Biochemist: Which surface of the target, a DUF4352 domain-containing protein from unclassified Halobacteriales, does this minibinder cover?

Target: MHRRALLAGLSTALTASLAGCGGDGNGDGDGGGEESGTPESESGTPTPAETETPTETATPADAETPTETPTPASADGETSFTHDVGETFTVGEEGKQVTYRIIELTRADQIGSEVNFSEADGTYLIVTLEVTNPRSEAVEFPRLNFRLLTDDGAWQRFDREPSQKVNSDDRIDVEHIGDATIEPGTSALGTVVFDVDPEKSQRLWITPTGEAEMPEHFVPVGDLSEIEELGGY

Starting binder: QLEREAERLERRLRERLEEYGGKATPEDILEDYLFLKARGFNGKNLEQYRRSQRFRKITLEQLEELMELARELDRARRELRRQQ

Predicted complex (target, then binder):
């Protein structure tokens, strides 16, 4: 949405100057180690090789592939792809790609510090992921293109309040990624949080950032009862 | 003038969100509005959005009010940008 950028540029974006890549305390000697990009940095870092992933999973009726007629921006008739947690995949048209790897799914009933926390209405699904910017320019985390889709057709974006409170939760070692700016050729590791109905099936729903008609990507969440719950307070 | 109108609309949106007990911010709603606008505003798309965990406790009429405020805020911000 151009509006958000315009508002920031309109007057006050100046306060965002301390955008916390690297955090403030990390400017000292330890800072060098942290900019190696991501905590685990490399395994599953986007490789060209995982573009495809098992297509037989989550893309139900629209898994059938038109054989040869490309839509004007689609990859050769594929309309969607489904990936497993841990796979690296790239979304979008050349020049507007973003590379993702879902590293871990966890859950919790509350997020934040013991004195300042948010409680879920359902349960919090915590998604830890790595996002790689293959472009030659900085990219903000694509907030509009990273969603959750429920099997009954409902959808949502991550919930900002619990997502930001990750940053003060001692049980979670990585920060919220939703406000990150990712430098060219680098990766960012972080979290987003969704308040979800634990009785329903969910998939992450990741769409291209450009305007071209390109395949959409899904990552099934699986049974929420089998997802590891964060340790207790 | 237009800047103050945009600020007033943003404040109204925030007040409605707090009244409904949600944790969404005005920016969340504006971004969702833009997504819905691109896919088409119709009852099916709005109901899919309303059934999300975030909004399942509000009525469709309340959600439509939020979307109208977002529409007005979007318009005010676009007009402000055009004057600059």

Structural biologist: A patch of strands and loops, with the target's Trp155 and Trp205 among arginines and aspartates. The binder meets it mainly through helices 2 and 3. All structures and effects here are model predictions, untested by experiment.

Biochemist: Rate a candidate with Leu30Glu, Asp32Asn and Arg39Tyr as positive, negative or null for affinity.

Structural biologist: Null, most likely. In a different pose, Asn32 swaps a salt bridge to target Arg157 for a hydrogen bond to Arg147, and Tyr39 adds one to target Glu216. Position 30 makes no steady contact. The starting binder remains our reference.

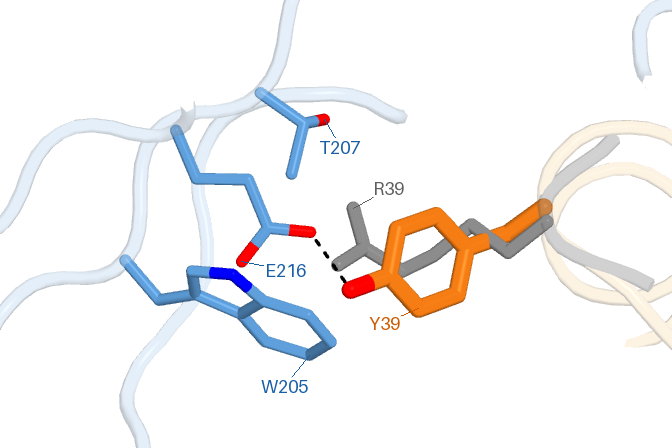
Arg39Tyr near target Trp205 and Glu216, with the old side chain gray, the new orange and target residues blue. Only one of the repeated predictions is pictured each time, with dashes for its possible hydrogen bonds; the description keeps to bonds found in a majority of the models.

Biochemist: Is binding lost with Glu27Asp, Asp32Tyr and Arg81Phe?

Structural biologist: Yes, predicted binding declines sharply, and no reliable pose emerges. Asp32 lies against target Trp155 and pairs with Arg157. Since asparagine is tolerated there, tyrosine's bulk is a suspect, though it isn't isolated.

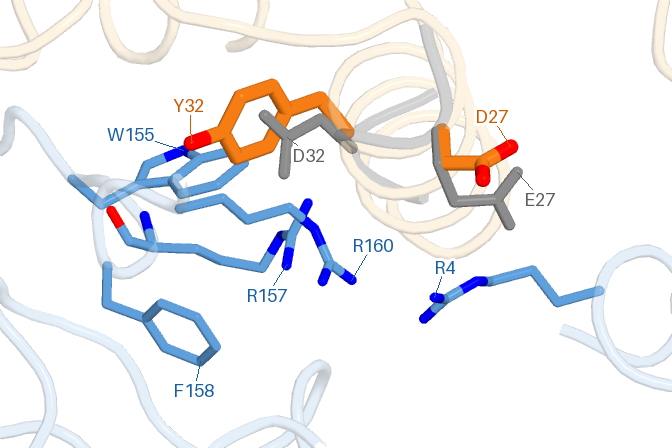
Asp32Tyr and Glu27Asp overlaid on the earlier pose, near target Trp155, Arg157 and Arg160.

Biochemist: Would Glu31Asp with Gln53Met bind any differently from the reference?

Structural biologist: Yes, more strongly, by prediction. The shorter Asp31 loses target Arg157 but keeps salt bridges to Arg143 and Arg160 and adds a backbone hydrogen bond to Arg147. Met53, in a loop, spreads from target Asp195 onto Asp121, Val196 and Asp197. Either could help, and both carry forward.

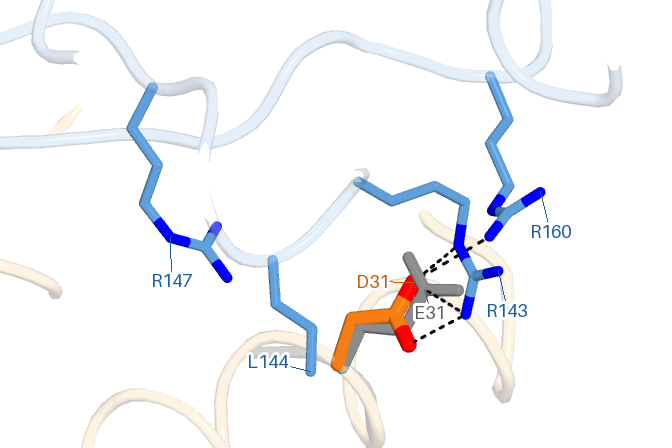
Glu31Asp among target Arg143, Leu144, Arg147 and Arg160.

Biochemist: So if I introduce Lys23Arg, Arg39Tyr and Asn42Gly, does binding go down?

Structural biologist: Yes, it's predicted to drop. Arg23 gains salt bridges to target Asp121 and Asp195, but Tyr39 gives up arginine's packing on target Trp205 and its bridge to Glu216. The binder's Asp28 and Leu34 also lose packing, perhaps tipping the balance.

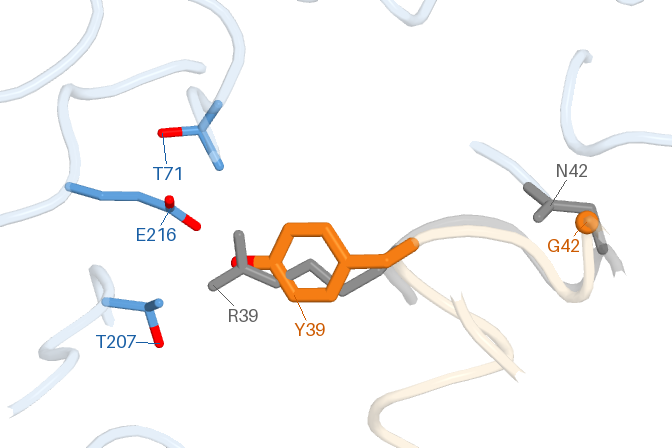
Arg39Tyr and Asn42Gly, with target Thr207 and Glu216.

Biochemist: Do Asn45Leu, Arg54Lys and Phe55Ser reduce the binder's hold?

Structural biologist: No, the modelled hold is about the same. In a different pose, Leu45 on helix 3 reaches target Trp205, while position 54 loses its salt bridge to target Asp159. Those may cancel, and the reference stays.

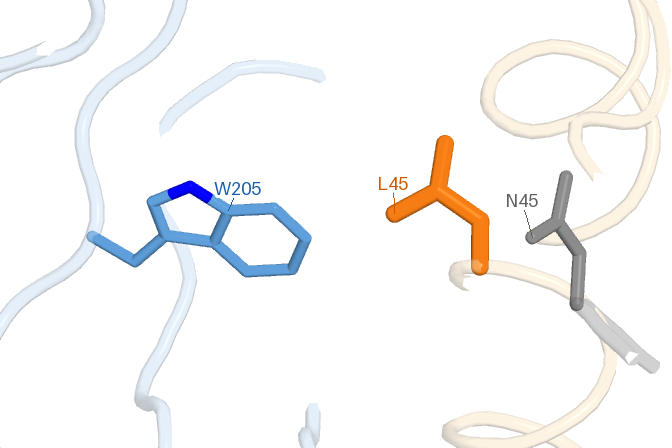
Asn45Leu beside target Trp205.

Biochemist: How would you rate Thr25Ser, Ser52Gly and Arg54Lys for affinity?

Structural biologist: Positive, most likely. Here Lys54 keeps the bridge to target Asp159 and adds a hydrogen bond to Asp195's backbone. Positions 25 and 52 still only graze the target, and some contacts vanish elsewhere, so the cause is uncertain. This becomes the reference.

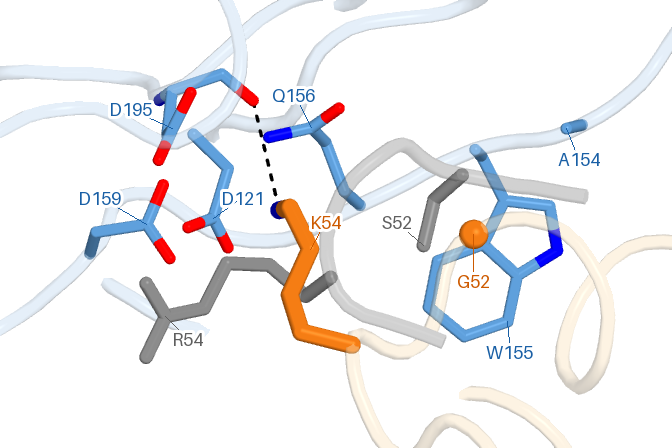
Arg54Lys and Ser52Gly near target Trp155, Asp159 and Asp195.

Biochemist: Is binding lost with Arg39Gln and Asn45Leu?

Structural biologist: Yes, computed binding declines. Leu45 gains packing and a backbone hydrogen bond with target Trp155, but the shorter, neutral Gln39 loses both target Trp205 and Glu216, plausibly the greater cost.

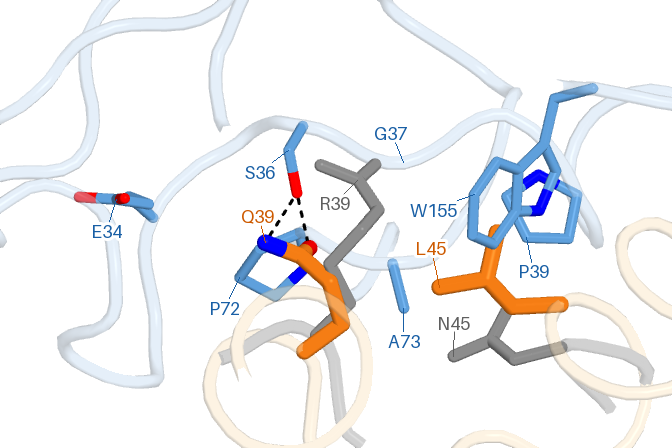
Arg39Gln and Asn45Leu, with target residues including Trp155.

Biochemist: Would Ala24Val, Leu34Met and Arg56Leu change binding?

Structural biologist: Yes, it's expected to weaken. Leu56 cannot replace arginine's salt bridge to target Asp121, Met34 only brushes target Leu144 where leucine packs against it, and Val24 loses a glancing contact. Any of these might contribute.

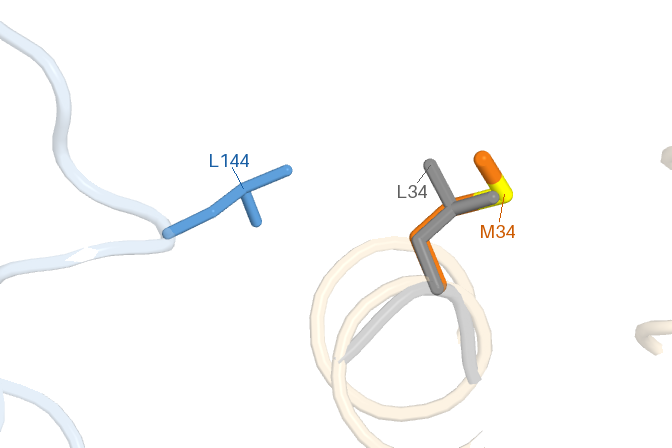
Leu34Met beside target Leu144.

Biochemist: If I introduce Gln1Ser, Asn45Leu and Gln48Gly, does binding go down?

Structural biologist: No, it's predicted to go up. Leu45 packs against target Trp205 and makes a backbone hydrogen bond to Trp155. Position 48 trades packing on target Gly153 for a backbone-to-backbone bond with Trp155, while Ser1 makes no steady contact. Leu45 appears in earlier candidates without a gain, so context probably matters. All three join the reference.

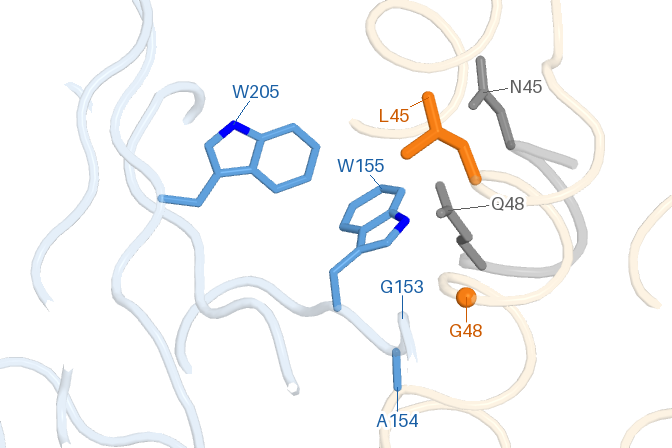
Gln48Gly and Asn45Leu near target Gly153, Trp155 and Trp205.

Biochemist: Do Ser25Tyr and Arg51His loosen the hold?

Structural biologist: No, the predicted hold is essentially unaffected. His51 loses arginine's salt bridge and hydrogen bond to target Asp152. Tyr25 packs against target Arg160 and the binder's Asp32 gains a bridge to target Arg147, perhaps compensating. Neither mutation is kept.

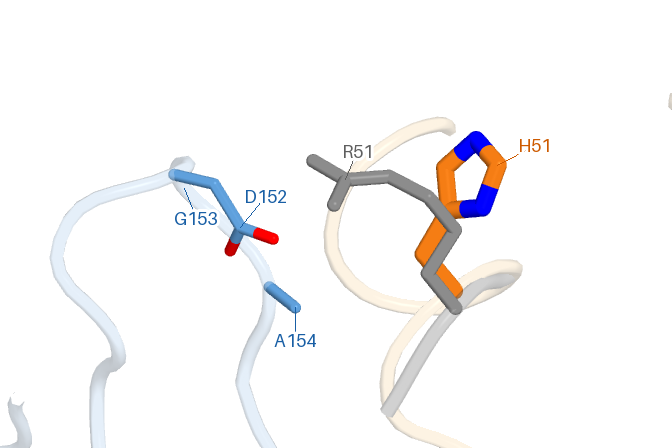
Arg51His near target Asp152, Gly153 and Ala154.

Biochemist: Rate Ser25Thr, Asp31Gln and Tyr49Gln for affinity.

Structural biologist: Strongly negative, most likely. Neutral Gln31 loses the salt bridge to target Arg143. Gln49 still meets target Trp155, but without an aromatic ring. The binder's Leu45, Arg51 and Met53 also lose contacts, suggesting a widely disturbed fit.

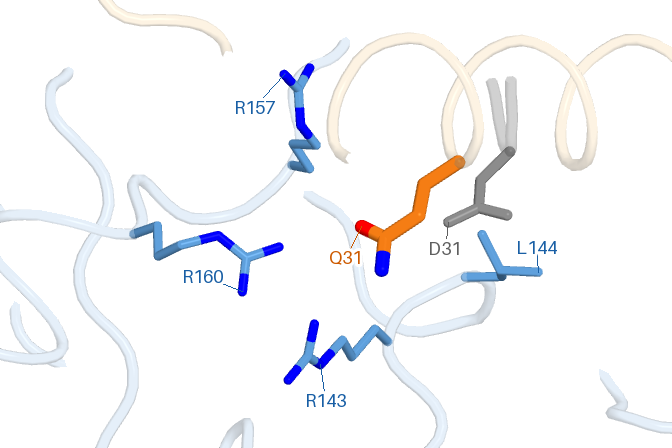
Asp31Gln among target Arg143, Leu144, Arg157 and Arg160.

Biochemist: Is binding lost with Gly48Met, Tyr49Ile and Arg78Gln?

Structural biologist: Yes, modelled binding declines steeply, in a different pose. The contacts don't explain it: Met48 keeps its backbone bond and packs against both target tryptophans, Ile49 still meets target Trp155, and position 78 makes no steady contact. Both candidates replacing Tyr49 fare badly, hinting that its ring matters.

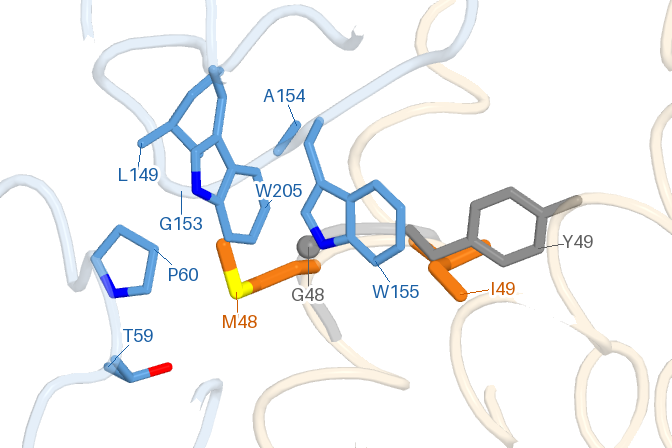
Gly48Met and Tyr49Ile near target Trp155 and Trp205.

Biochemist: Would Arg11Glu with Leu36Ile bind any differently?

Structural biologist: No, essentially no differently in the prediction. Position 11, on helix 1, has no steady target contact, and the similarly hydrophobic Ile36 packs against target Trp155 as leucine does. The reference stands.

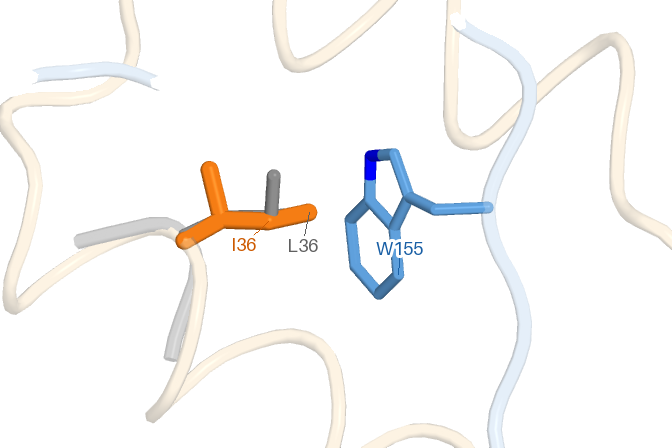
Leu36Ile against target Trp155.

Biochemist: And with Glu27Asp and Arg51Trp, does binding go down?

Structural biologist: Yes, it's expected to drop. Asp27 loses a faint contact with target Arg157, and Trp51 abandons target Asp152. Histidine loses that partner too without a net cost, so tryptophan's bulk or the altered pose may matter.

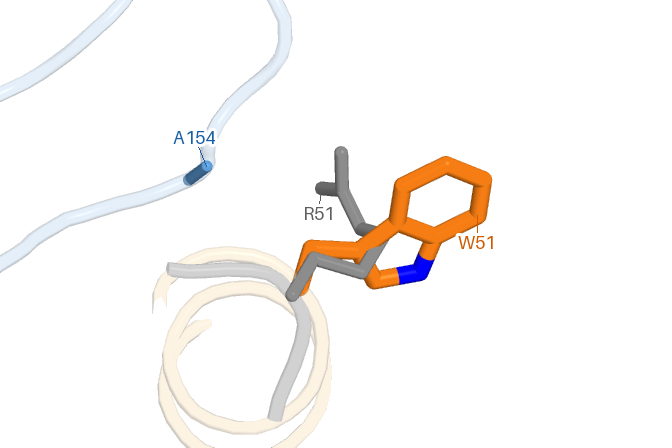
Arg51Trp beside target Ala154.

Biochemist: Do Glu27Lys, Asp31Arg and Phe35Gly reduce the hold?

Structural biologist: Yes, the predicted hold is greatly reduced, with no dependable pose. Two acids facing target arginines turn positive, and glycine removes the ring that packs against target Arg147, Trp155 and Trp205. Repulsion and lost packing are both plausible.

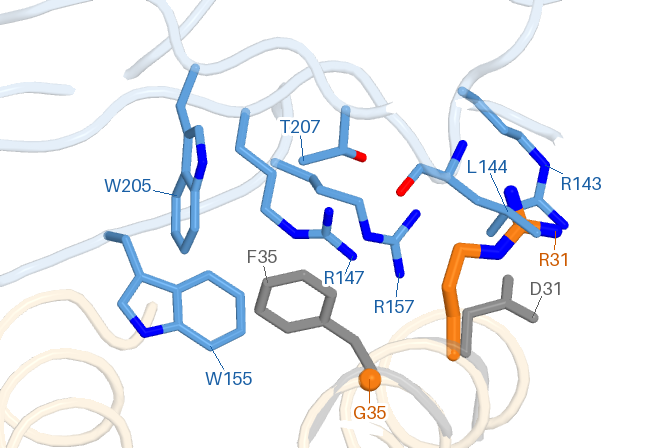
Asp31Arg and Phe35Gly overlaid on the earlier pose, near target Arg143, Arg147, Trp155 and Trp205.

Biochemist: How do Asp28Tyr, Leu34Gln and Lys44Glu rate for affinity?

Structural biologist: Positive, most likely. Tyr28 gives up salt bridges to target Arg157 and Arg160, but keeps its backbone hydrogen bond to Arg157 and packs against that residue. Aromatic rings often suit arginine's flat guanidinium group. Positions 34 and 44 have no steady contact before or after, so Tyr28 is the likeliest contributor, though not isolated. All three are kept.

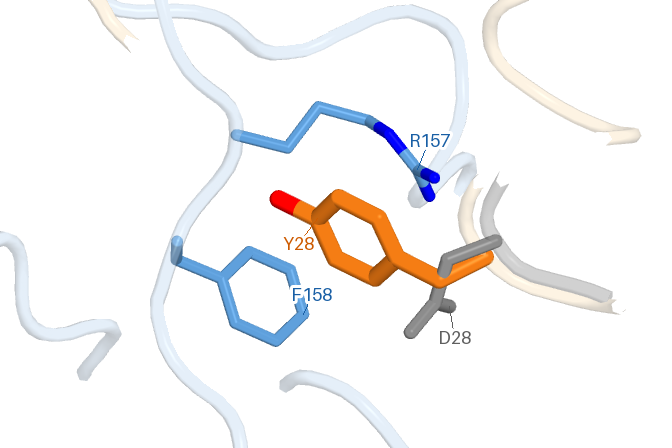
Asp28Tyr beside target Arg157 and Phe158.

Biochemist: Which design comes out best overall?

Structural biologist: That last candidate, predicted to bind far better than the start, with a confidently modelled interface.

Final binder: SLEREAERLERRLRERLEEYGGKASPEYILDDYQFLKARGFNGELLEGYRRGMKFRKITLEQLEELMELARELDRARRELRRQQ

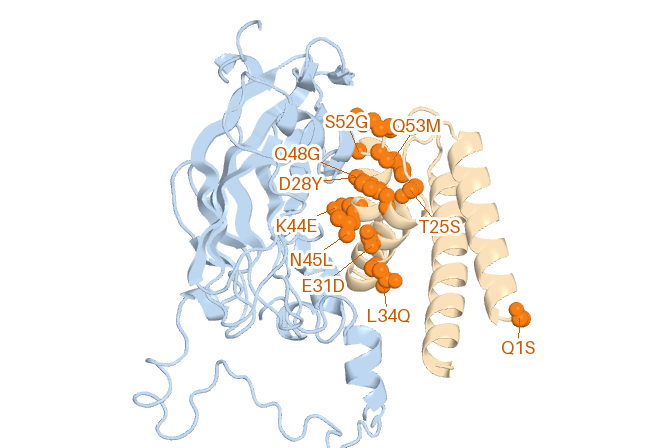
The final complex, target pale blue and binder pale orange, with side chains changed from the start as orange spheres.

Biochemist: What does this target want from a binder?

Structural biologist: The predictions favor hydrophobic cover for its Trp155 and Trp205, from the binder's Phe35, Leu45 and Tyr49, with leucine or isoleucine at 36. Binder Gly48 adds a backbone bond to Trp155. Target Arg157 takes a ring at binder position 28 and an acid at 32. Aspartate is favored at binder position 31, although it finally retains only packing against target Leu144. Around the rim, the binder's Arg39, Arg51 and Lys54 pair with target Glu216, Asp152 and Asp159, respectively.

With the caveat that these mutations come in groups, the predictions argue against positive charges facing the target's arginines, bulky rings at binder positions 32 and 51, and removing Arg39's charge or the rings at 35 and 49.